Student: The target is a DUF4219 domain-containing protein from Puccinia sorghi, possibly just one domain of it. Its sequence is: MSDGKNLPVLTSSNFTSWKIKAQGYCMQHSLYKFLTNSIPLAVAANPNKKEDWDEKRIRVTGILYQFIGETNHQRFITKDNTEDPYKIWTALEFLALTYKSSILTFLDKLDTSLSSLAAAGLVVGNPQNADIKESLLAEAILAKLPGKFSSVTEILYQKRPLTIATIRECLYGKH

The starting minibinder is: SSMAETIQEVFNELAKMHQRIIEGKGSPEEEKMFRKFLGEFLDALEEGDEERLEKLLEELESQ

A model of the two together, with the target as the first chain:
């Protein structure tokens, strides 16, 4: 019987075992569906159901913060996903397929460089929307996928502009 | 720092190539070059190799 206090914090080398334990912990606490599902439209339209759903999503987010740990917090937690455990979980799953130091370094340098340019008031290229940042991240993920994914990668290159969700659907839907 | 500036310049050039590709304005040759340069950028980032980043920037700017 696993103790939640002993669950591993995410590292570059433990994602498979970490994921199993994180999923098991959420299942034990009846929170698993908030990792794997966005808010259904019917729930979002009902204020009472939405409030209950949002409370549980915040609880799962707090759990994910602990499992992700401080080292990886800024890499996976953004203002866009800070209270959205489905978006956080989806980003983690795709980076696990290519969980290599170059992708993590790319994310860190990308965020730092974009913040520095914004603070200096300099705009070069097309920095104005989050879609280009996510699309470039998605391209970087494809560039680092192992060669056994090459047929899926070629399909994905035909579906530009890419999102992490599109990559997830294509990779996991082929099972 | 000088390395941080080089990284930003490489990123901006890759973003320009990428924007052209997603708008449908890129040739097949441009797409192959984008994929090659992005891979080289990721490798140079992992190694922390500023000289490699500078050479990559020169190649990108000559396009």
């Amino acid at each position: 019987m696993s103790d939640g206090k002993n669950l591993p914090v995410l590292t570059s080398s433990n994602f498979t075992s970490w994921k199993i334990k994180a999923q098991g912990y959420c299942m034990q606490h009846s929170l698993y569906k908030f990792l794997t599902n966005s808010i259904p439209l019917a729930v979002a339209a009902n204020p009472n159901k939405k409030e209950d759903w949002d409370e549980k999503r915040i609880r799962v987010t707090g759990i994910l913060y602990q499992f992700i740990g401080e080292t990886n917090h800024q890499r996976f937690i953004t203002k866009d996903n800070t209270e959205d455990p489905y978006k956080i979980w989806t980003a983690l799953e795709f980076l696990a397929l290519t969980y290599k130091s170059s992708i993590l370094t790319f994310l860190d340098k990308l965020d730092t460089s974009l913040s520095s340019l914004a603070a200096a008031g300099l705009v070069v290229g097309n920095p104005q929307n989050a879609d280009i940042k996510e699309s470039l991240l998605a391209e970087a993920i494809l560039a680092k996928l192992p060669g056994k994914f090459s047929s899926v990668t070629e399909i994905l290159y035909q579906k530009r502009p890419l999102t992490i969700a599109t990559i997830r659907e294509c990779l996991y839907g082929k099972h | 720092s000088s390395m941080a500036e080089t990284i930003q310049e490489v990123f901006n050039e890759l973003a320009k190539m990428h924007q052209r590709i997603i708008e449908g304005k890129g040739s097949p040759e441009e797409e192959k070059m984008f994929r090659k340069f992005l891979g080289e950028f990721l490798d140079a980032l992992e190694e922390g190799d500023e000289e490699r980043l500078e050479k990559l920037l020169e190649e990108l700017e000559s396009q």

Where does it sit?

Tutor: Two binder helices lie across a mostly helical site, where nonpolar F106, L110 and L136 are joined by charged K109, E139, K144, E154 and R160. Residues numbered above 63 are the target's, and the rest are the binder's. All structures and binding effects here come from a model, with nothing measured.

Student: The first trial combines F11I and L42S. F11, on helix 1, packs against L110, L114 and L136, and L42, on helix 2, against F106, A140 and K144. Do they leave predicted binding unchanged?

Tutor: No, it goes down. I11 trades L136 for S113, and S42 loses A140. Both side chains shrink, probably leaving nonpolar surface less covered, but their effects can't be separated here.

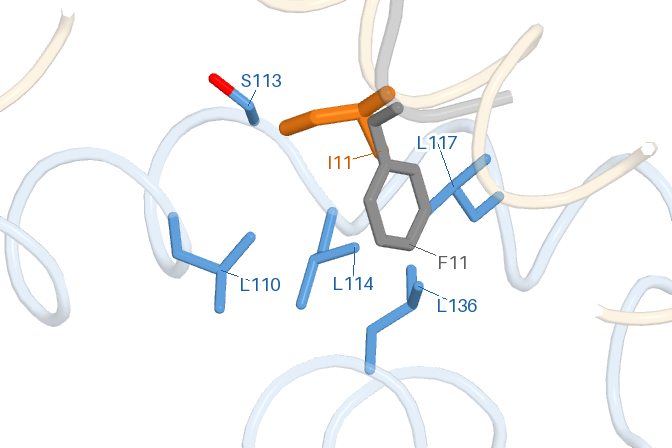
F11I beside target L110, S113, L114, L117 and L136, with the old side chain gray, the new one orange and target residues blue. These views use one predicted model apiece and draw its polar contacts as dashes; the description keeps to bonds found in a majority of the models.

Student: Now E31L with E46R, on helix 2. E31 forms a salt bridge with R160, while E46 forms one with K144 and hydrogen-bonds to S101 and S102. Would this variant bind less well than the current lead, the starting design?

Tutor: Yes, far less well by prediction, and no reliable bound arrangement emerges. Leucine cannot pair with R160, and arginine would bring positive charge toward K144. Either could be responsible.

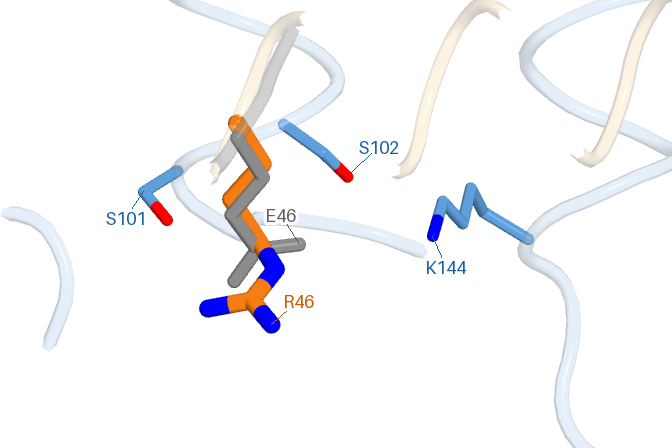
E46R near target S101, S102 and K144, with the variant laid onto the earlier design's pose.

Student: E31 pairs with R160, and D43, on the same helix, with K144. Would E31S plus D43E hurt how the binder sticks?

Tutor: Yes, it's predicted to hurt badly, and the binder's placement becomes uncertain. D43E keeps its charge, which makes the loss of the acid at 31 the likelier cause, though a longer side chain at 43 might also fit poorly.

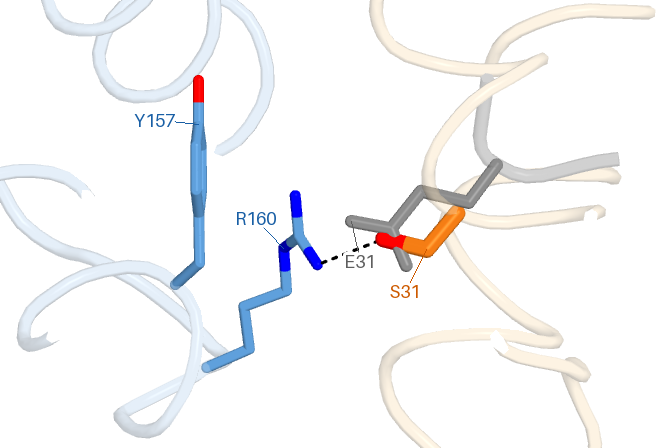
E31S with target Y157 and R160.

Student: Take F11M with H18Q. F11 lies against the target's leucines. H18, further along helix 1, touches I132, S135, L136 and E139, with a hydrogen bond to S135. If this variant were made, would it lose grip?

Tutor: Yes, its grip is expected to loosen. The binder shifts, and M11 swaps L114 for V124. Q18 keeps the hydrogen bond and L136 but leaves I132 and E139, so thinner packing there may contribute.

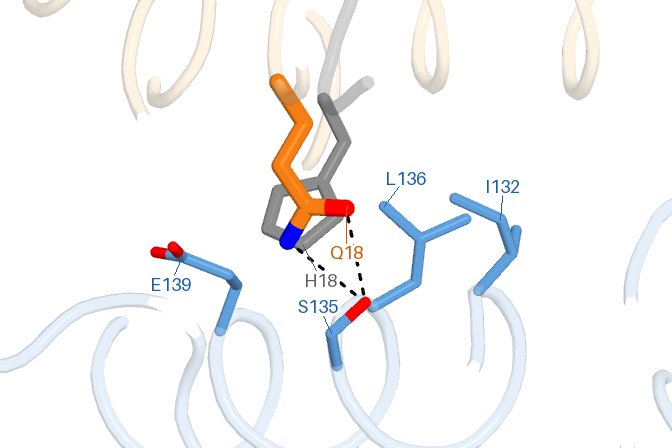
H18Q with target I132, S135, L136 and E139.

Student: A15, on helix 1, only grazes L136. Does A15D leave predicted binding unchanged?

Tutor: No, it falls sharply, and the model can't place the binder with confidence. Aspartate probably forces a charge against nonpolar surface, where it would lose water without gaining a partner. Even a light contact can be sensitive.

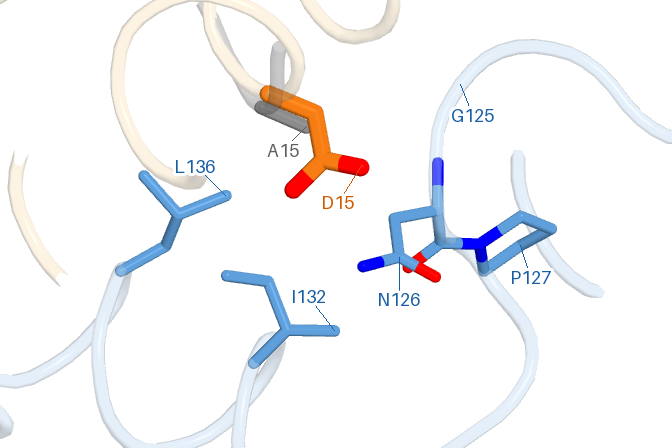
A15D near target G125, N126, P127, I132 and L136, with the variant laid onto the earlier design's pose.

Student: On helix 2, F34 rests on L136 and E139, and F41 on F106. Would the F34I, F41S variant bind less well than the current lead?

Tutor: Yes, much less well in the prediction, which finds no dependable complex. Removing both aromatic rings likely strips away hydrophobic packing, although neither mutation is tested alone.

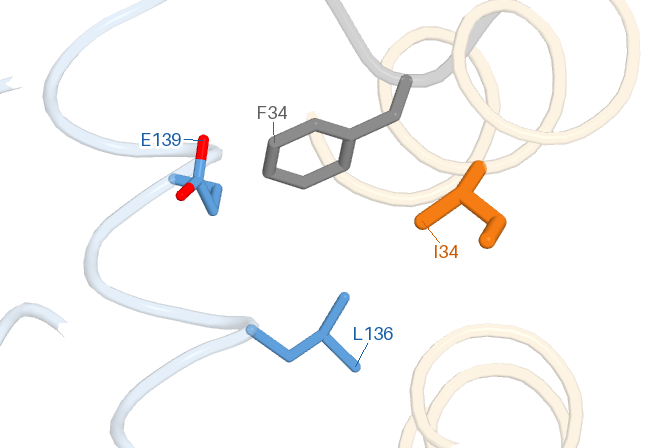
F34I with target L136 and E139.

Student: Next come E31M and R35K. E31 pairs with R160, and R35, a turn away, pairs with E154 and leans on Y157. Would they hurt how the binder sticks?

Tutor: Yes, severe harm is predicted, with no trustworthy docking. Methionine has no charge, and lysine lacks arginine's broad, flat tip. Each replacement of E31 has fared this way, suggesting its charge matters, but each came with another mutation.

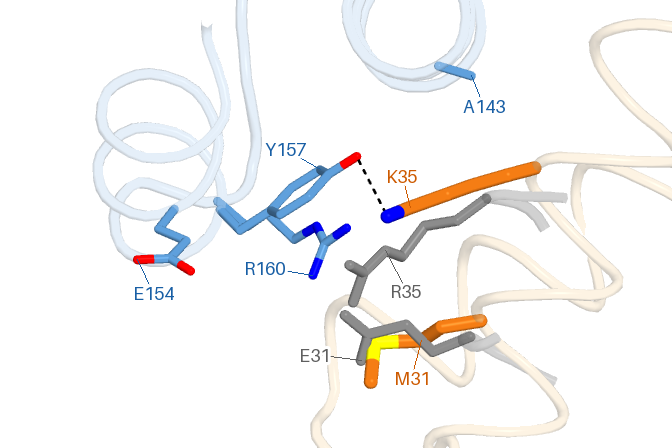
R35K and E31M with target A143, E154, Y157 and R160.

Student: L14, on helix 1, has no consistent target contact, while L42 covers F106, A140 and K144. With L14I and L42H, would the binder lose grip?

Tutor: Yes, the modelled grip loosens. I14 reaches L136, and H42 gains I103 but loses A140, as serine did. That nonpolar spot may prefer leucine to a more polar ring, though L14I could share the blame.

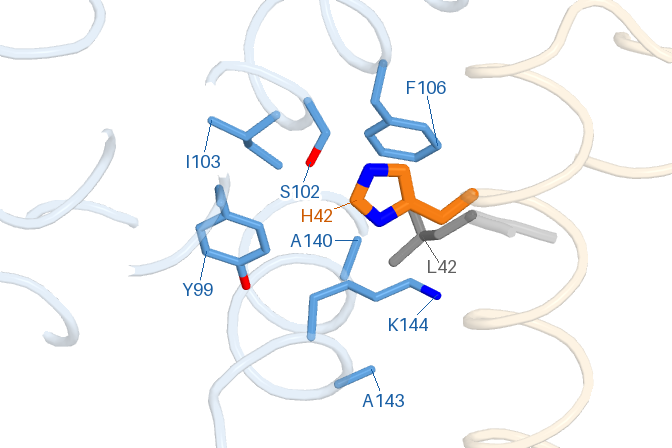
L42H with target Y99, S102, I103, F106, A140, A143 and K144.

Student: Q8, early in helix 1, touches S113, and D43 pairs with K144. Do Q8Y and D43Q leave predicted binding unchanged?

Tutor: No, it goes down. The binder moves, Y8 lies on L117, and Q43 holds no lasting contact. The missing salt bridge is a plausible cost, and the bulky tyrosine may be another.

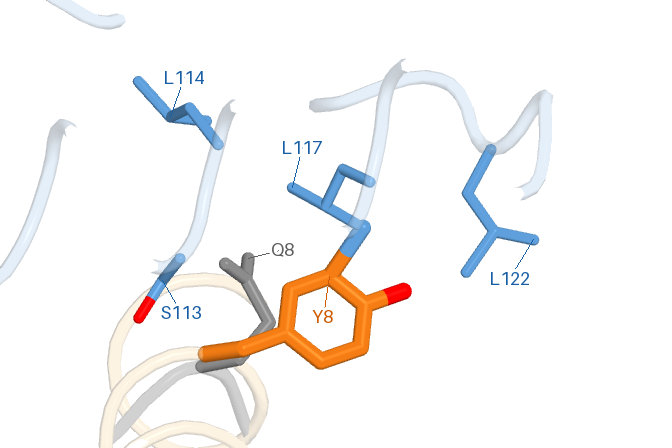
Q8Y with target S113, L114, L117 and L122.

Student: Q8 meets S113, and E46 engages S101, S102 and K144. Would a variant with Q8W and E46D bind less well than the current lead?

Tutor: Yes, it's computed to bind less well. W8 reaches L114 and L117. D46 keeps the salt bridge and the hydrogen bond to S102, but loses the bond to S101 and its packing on S102. The shorter acid may lack reach, or the large ring may fit awkwardly.

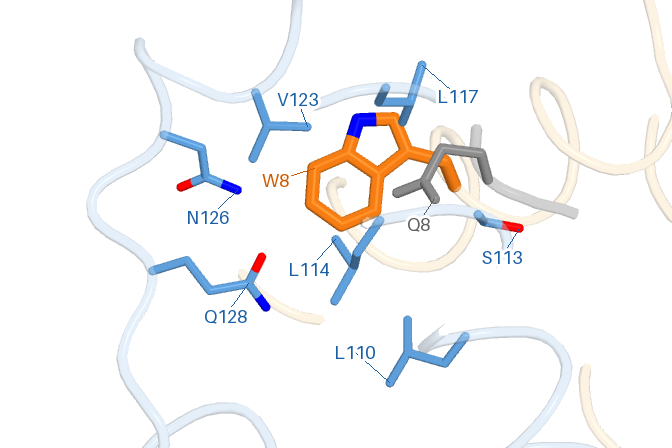
Q8W with target L110, S113, L114, L117, V123, N126 and Q128.

Student: L38, midway along helix 2, packs against E139. Would L38I hurt how the binder sticks?

Tutor: No, the prediction shows no real effect, and the current lead stays. I38 adds L136 and A140, but the binder shifts, with I7 leaving K109 and Q8 leaving S113. Gains and losses may simply cancel.

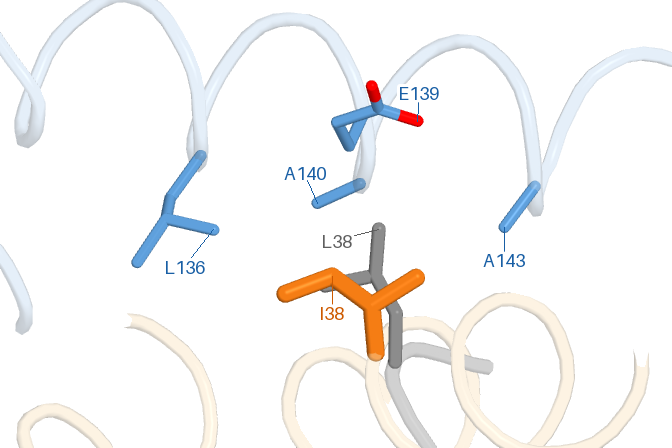
L38I with target L136, E139, A140 and A143.

Student: L38 sits on E139, and D43 bridges to K144. If a variant with L38H and D43W were made, would it lose grip?

Tutor: Yes, a large loss is expected, and the model settles on no convincing pose. Histidine brings polarity where leucine and isoleucine both fit, and tryptophan removes a charge pair. Both may contribute.

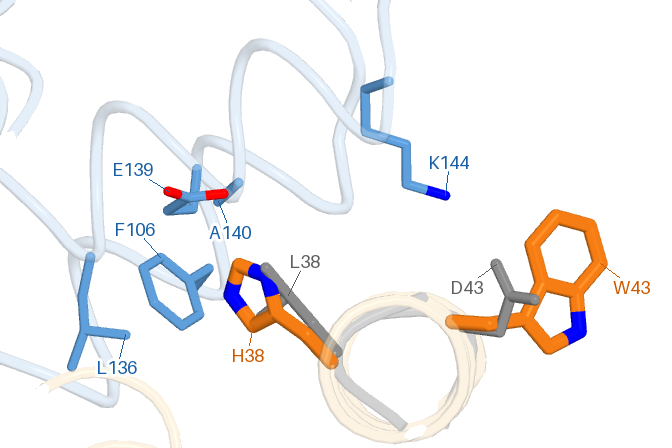
L38H and D43W near target F106, L136, E139, A140 and K144, with the variant laid onto the earlier design's pose.

Student: I22, near the end of helix 1, rests on P161 in a target loop. Does I22Q leave predicted binding unchanged?

Tutor: No, it drops steeply, and the binder's position is left in doubt. Glutamine's longer side chain may fit badly beside the loop, but there are no reliable contacts to confirm that.

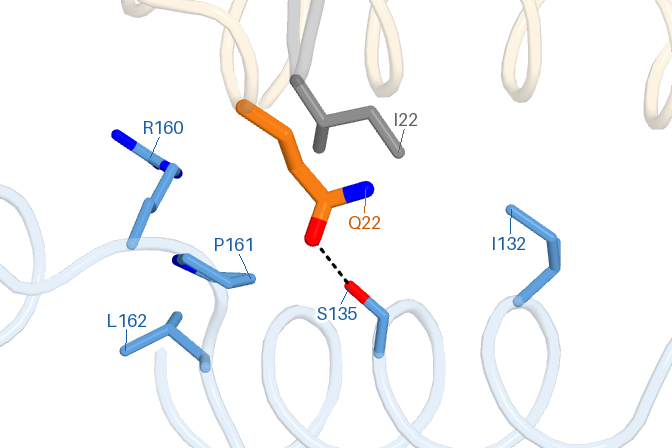
I22Q with target I132, S135, R160, P161 and L162.

Student: H18 touches I132, S135, L136 and E139 and hydrogen-bonds to S135, while I22 touches P161. Would the H18L, I22N variant bind less well than the current lead?

Tutor: No, it's predicted to bind better, and it becomes the current lead. L18 keeps histidine's packing partners, while N22 takes over the hydrogen bond to S135 and still touches P161. They seem to divide the work, with leucine covering nonpolar surface and a short amide satisfying the serine. Neither earns the credit alone, but polarity by itself is unlikely to explain the I22Q result.

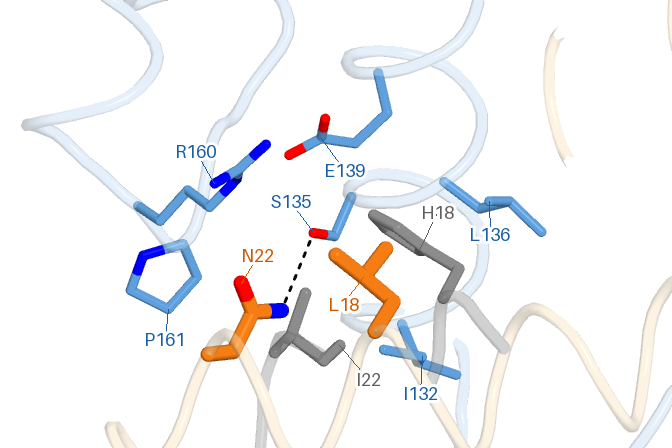
H18L and I22N with target I132, S135, L136, E139, R160 and P161.

Student: In this current lead, F11 packs against L136. Would F11I alone hurt how the binder sticks?

Tutor: No, it's predicted to help, and it is carried forward. The binder shifts, and I11 lies against K109 and S113. A compact branched side chain may let helix 1 settle more comfortably. The earlier loss with F11I could therefore reflect L42S, or the different residues then at 18 and 22.

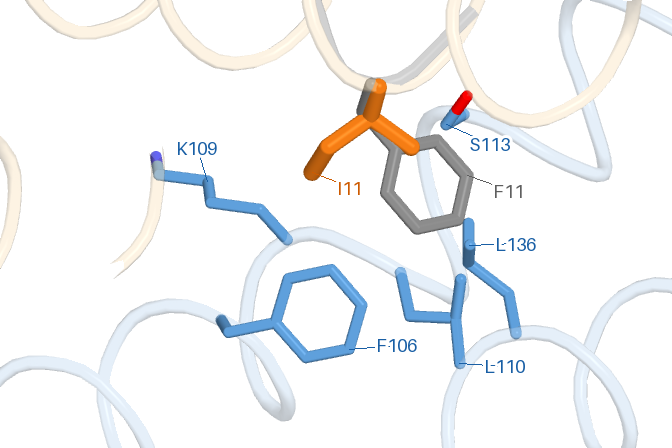
F11I with target F106, K109, L110, S113 and L136, with the old binder laid onto the new pose.

Student: I7, on helix 1, now touches K109, and L42 still covers F106, A140 and K144. With I7S and L42K, would the binder lose grip?

Tutor: Yes, its predicted grip loosens, so neither is kept. The binder moves, and S7 has no stable contact. K42 loses A140 and sits close to the like-charged K144, whose salt bridge with D43 disappears. Repulsion and lost packing are both plausible causes.

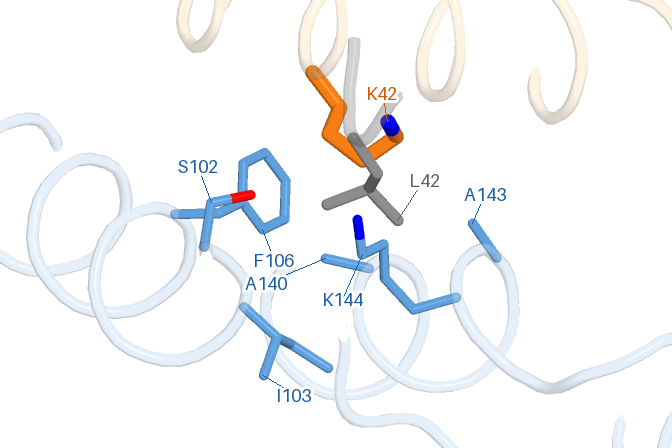
L42K with target S102, I103, F106, A140, A143 and K144.

Student: Q8 now just brushes S113, and N12, a turn along helix 1, touches L117. Do Q8P and N12V leave predicted binding unchanged?

Tutor: No, it goes up, making this the current lead. P8 only skims S113 and S116, V12 packs against S116 and L117, and I11 also reaches L117. Better nonpolar cover of that leucine is a likely reason, though proline's effect on the helix can't be separated out.

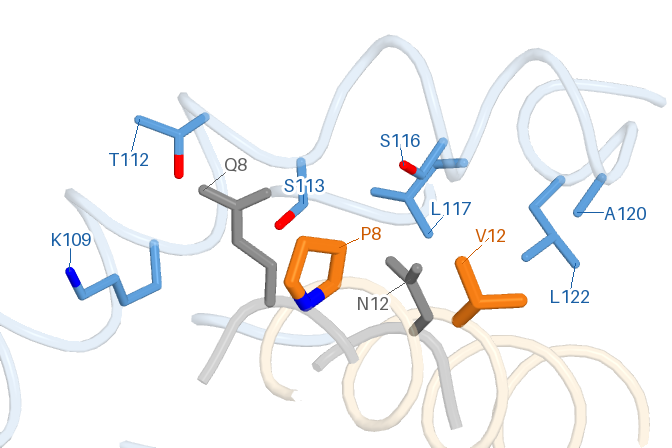
N12V and Q8P with target K109, T112, S113, S116, L117, A120 and L122.

Student: Which design is best overall?

Tutor: That one, carrying Q8P, F11I, N12V, H18L and I22N. It has a confidently modelled interface and is predicted to bind far better than the start. Its sequence is: SSMAETIPEVIVELAKMLQRINEGKGSPEEEKMFRKFLGEFLDALEEGDEERLEKLLEELESQ

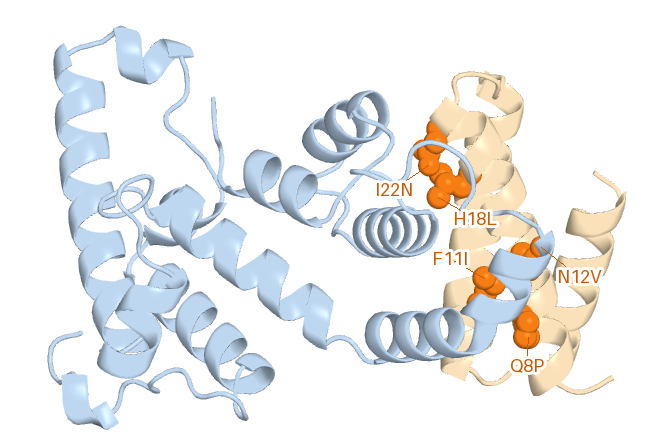
The whole final complex, with the target pale blue, the binder pale orange and side chains that differ from the start as orange spheres.

Student: So what does this target want from a binder?

Tutor: On helix 1, the predictions favor compact nonpolar side chains: I7 against K109, I11 and V12 around L117, and L18 over I132 and L136, paired with N22 bonding to S135.

On helix 2, they favor the original residues. F34 covers L136, while L38, F41, L42 and L45 gather around F106, with isoleucine tolerated at 38. Complementary charges accompany that packing: E31 for R160, R35 for E154, and D43 and E46 for K144.

They disfavor aspartate at 15 and glutamine at 22, at least alongside H18. On weaker evidence from paired mutations, they also disfavor large rings at 8, polar residues at 38, 41 and 42, positive charge near K144, and giving up the salt bridges.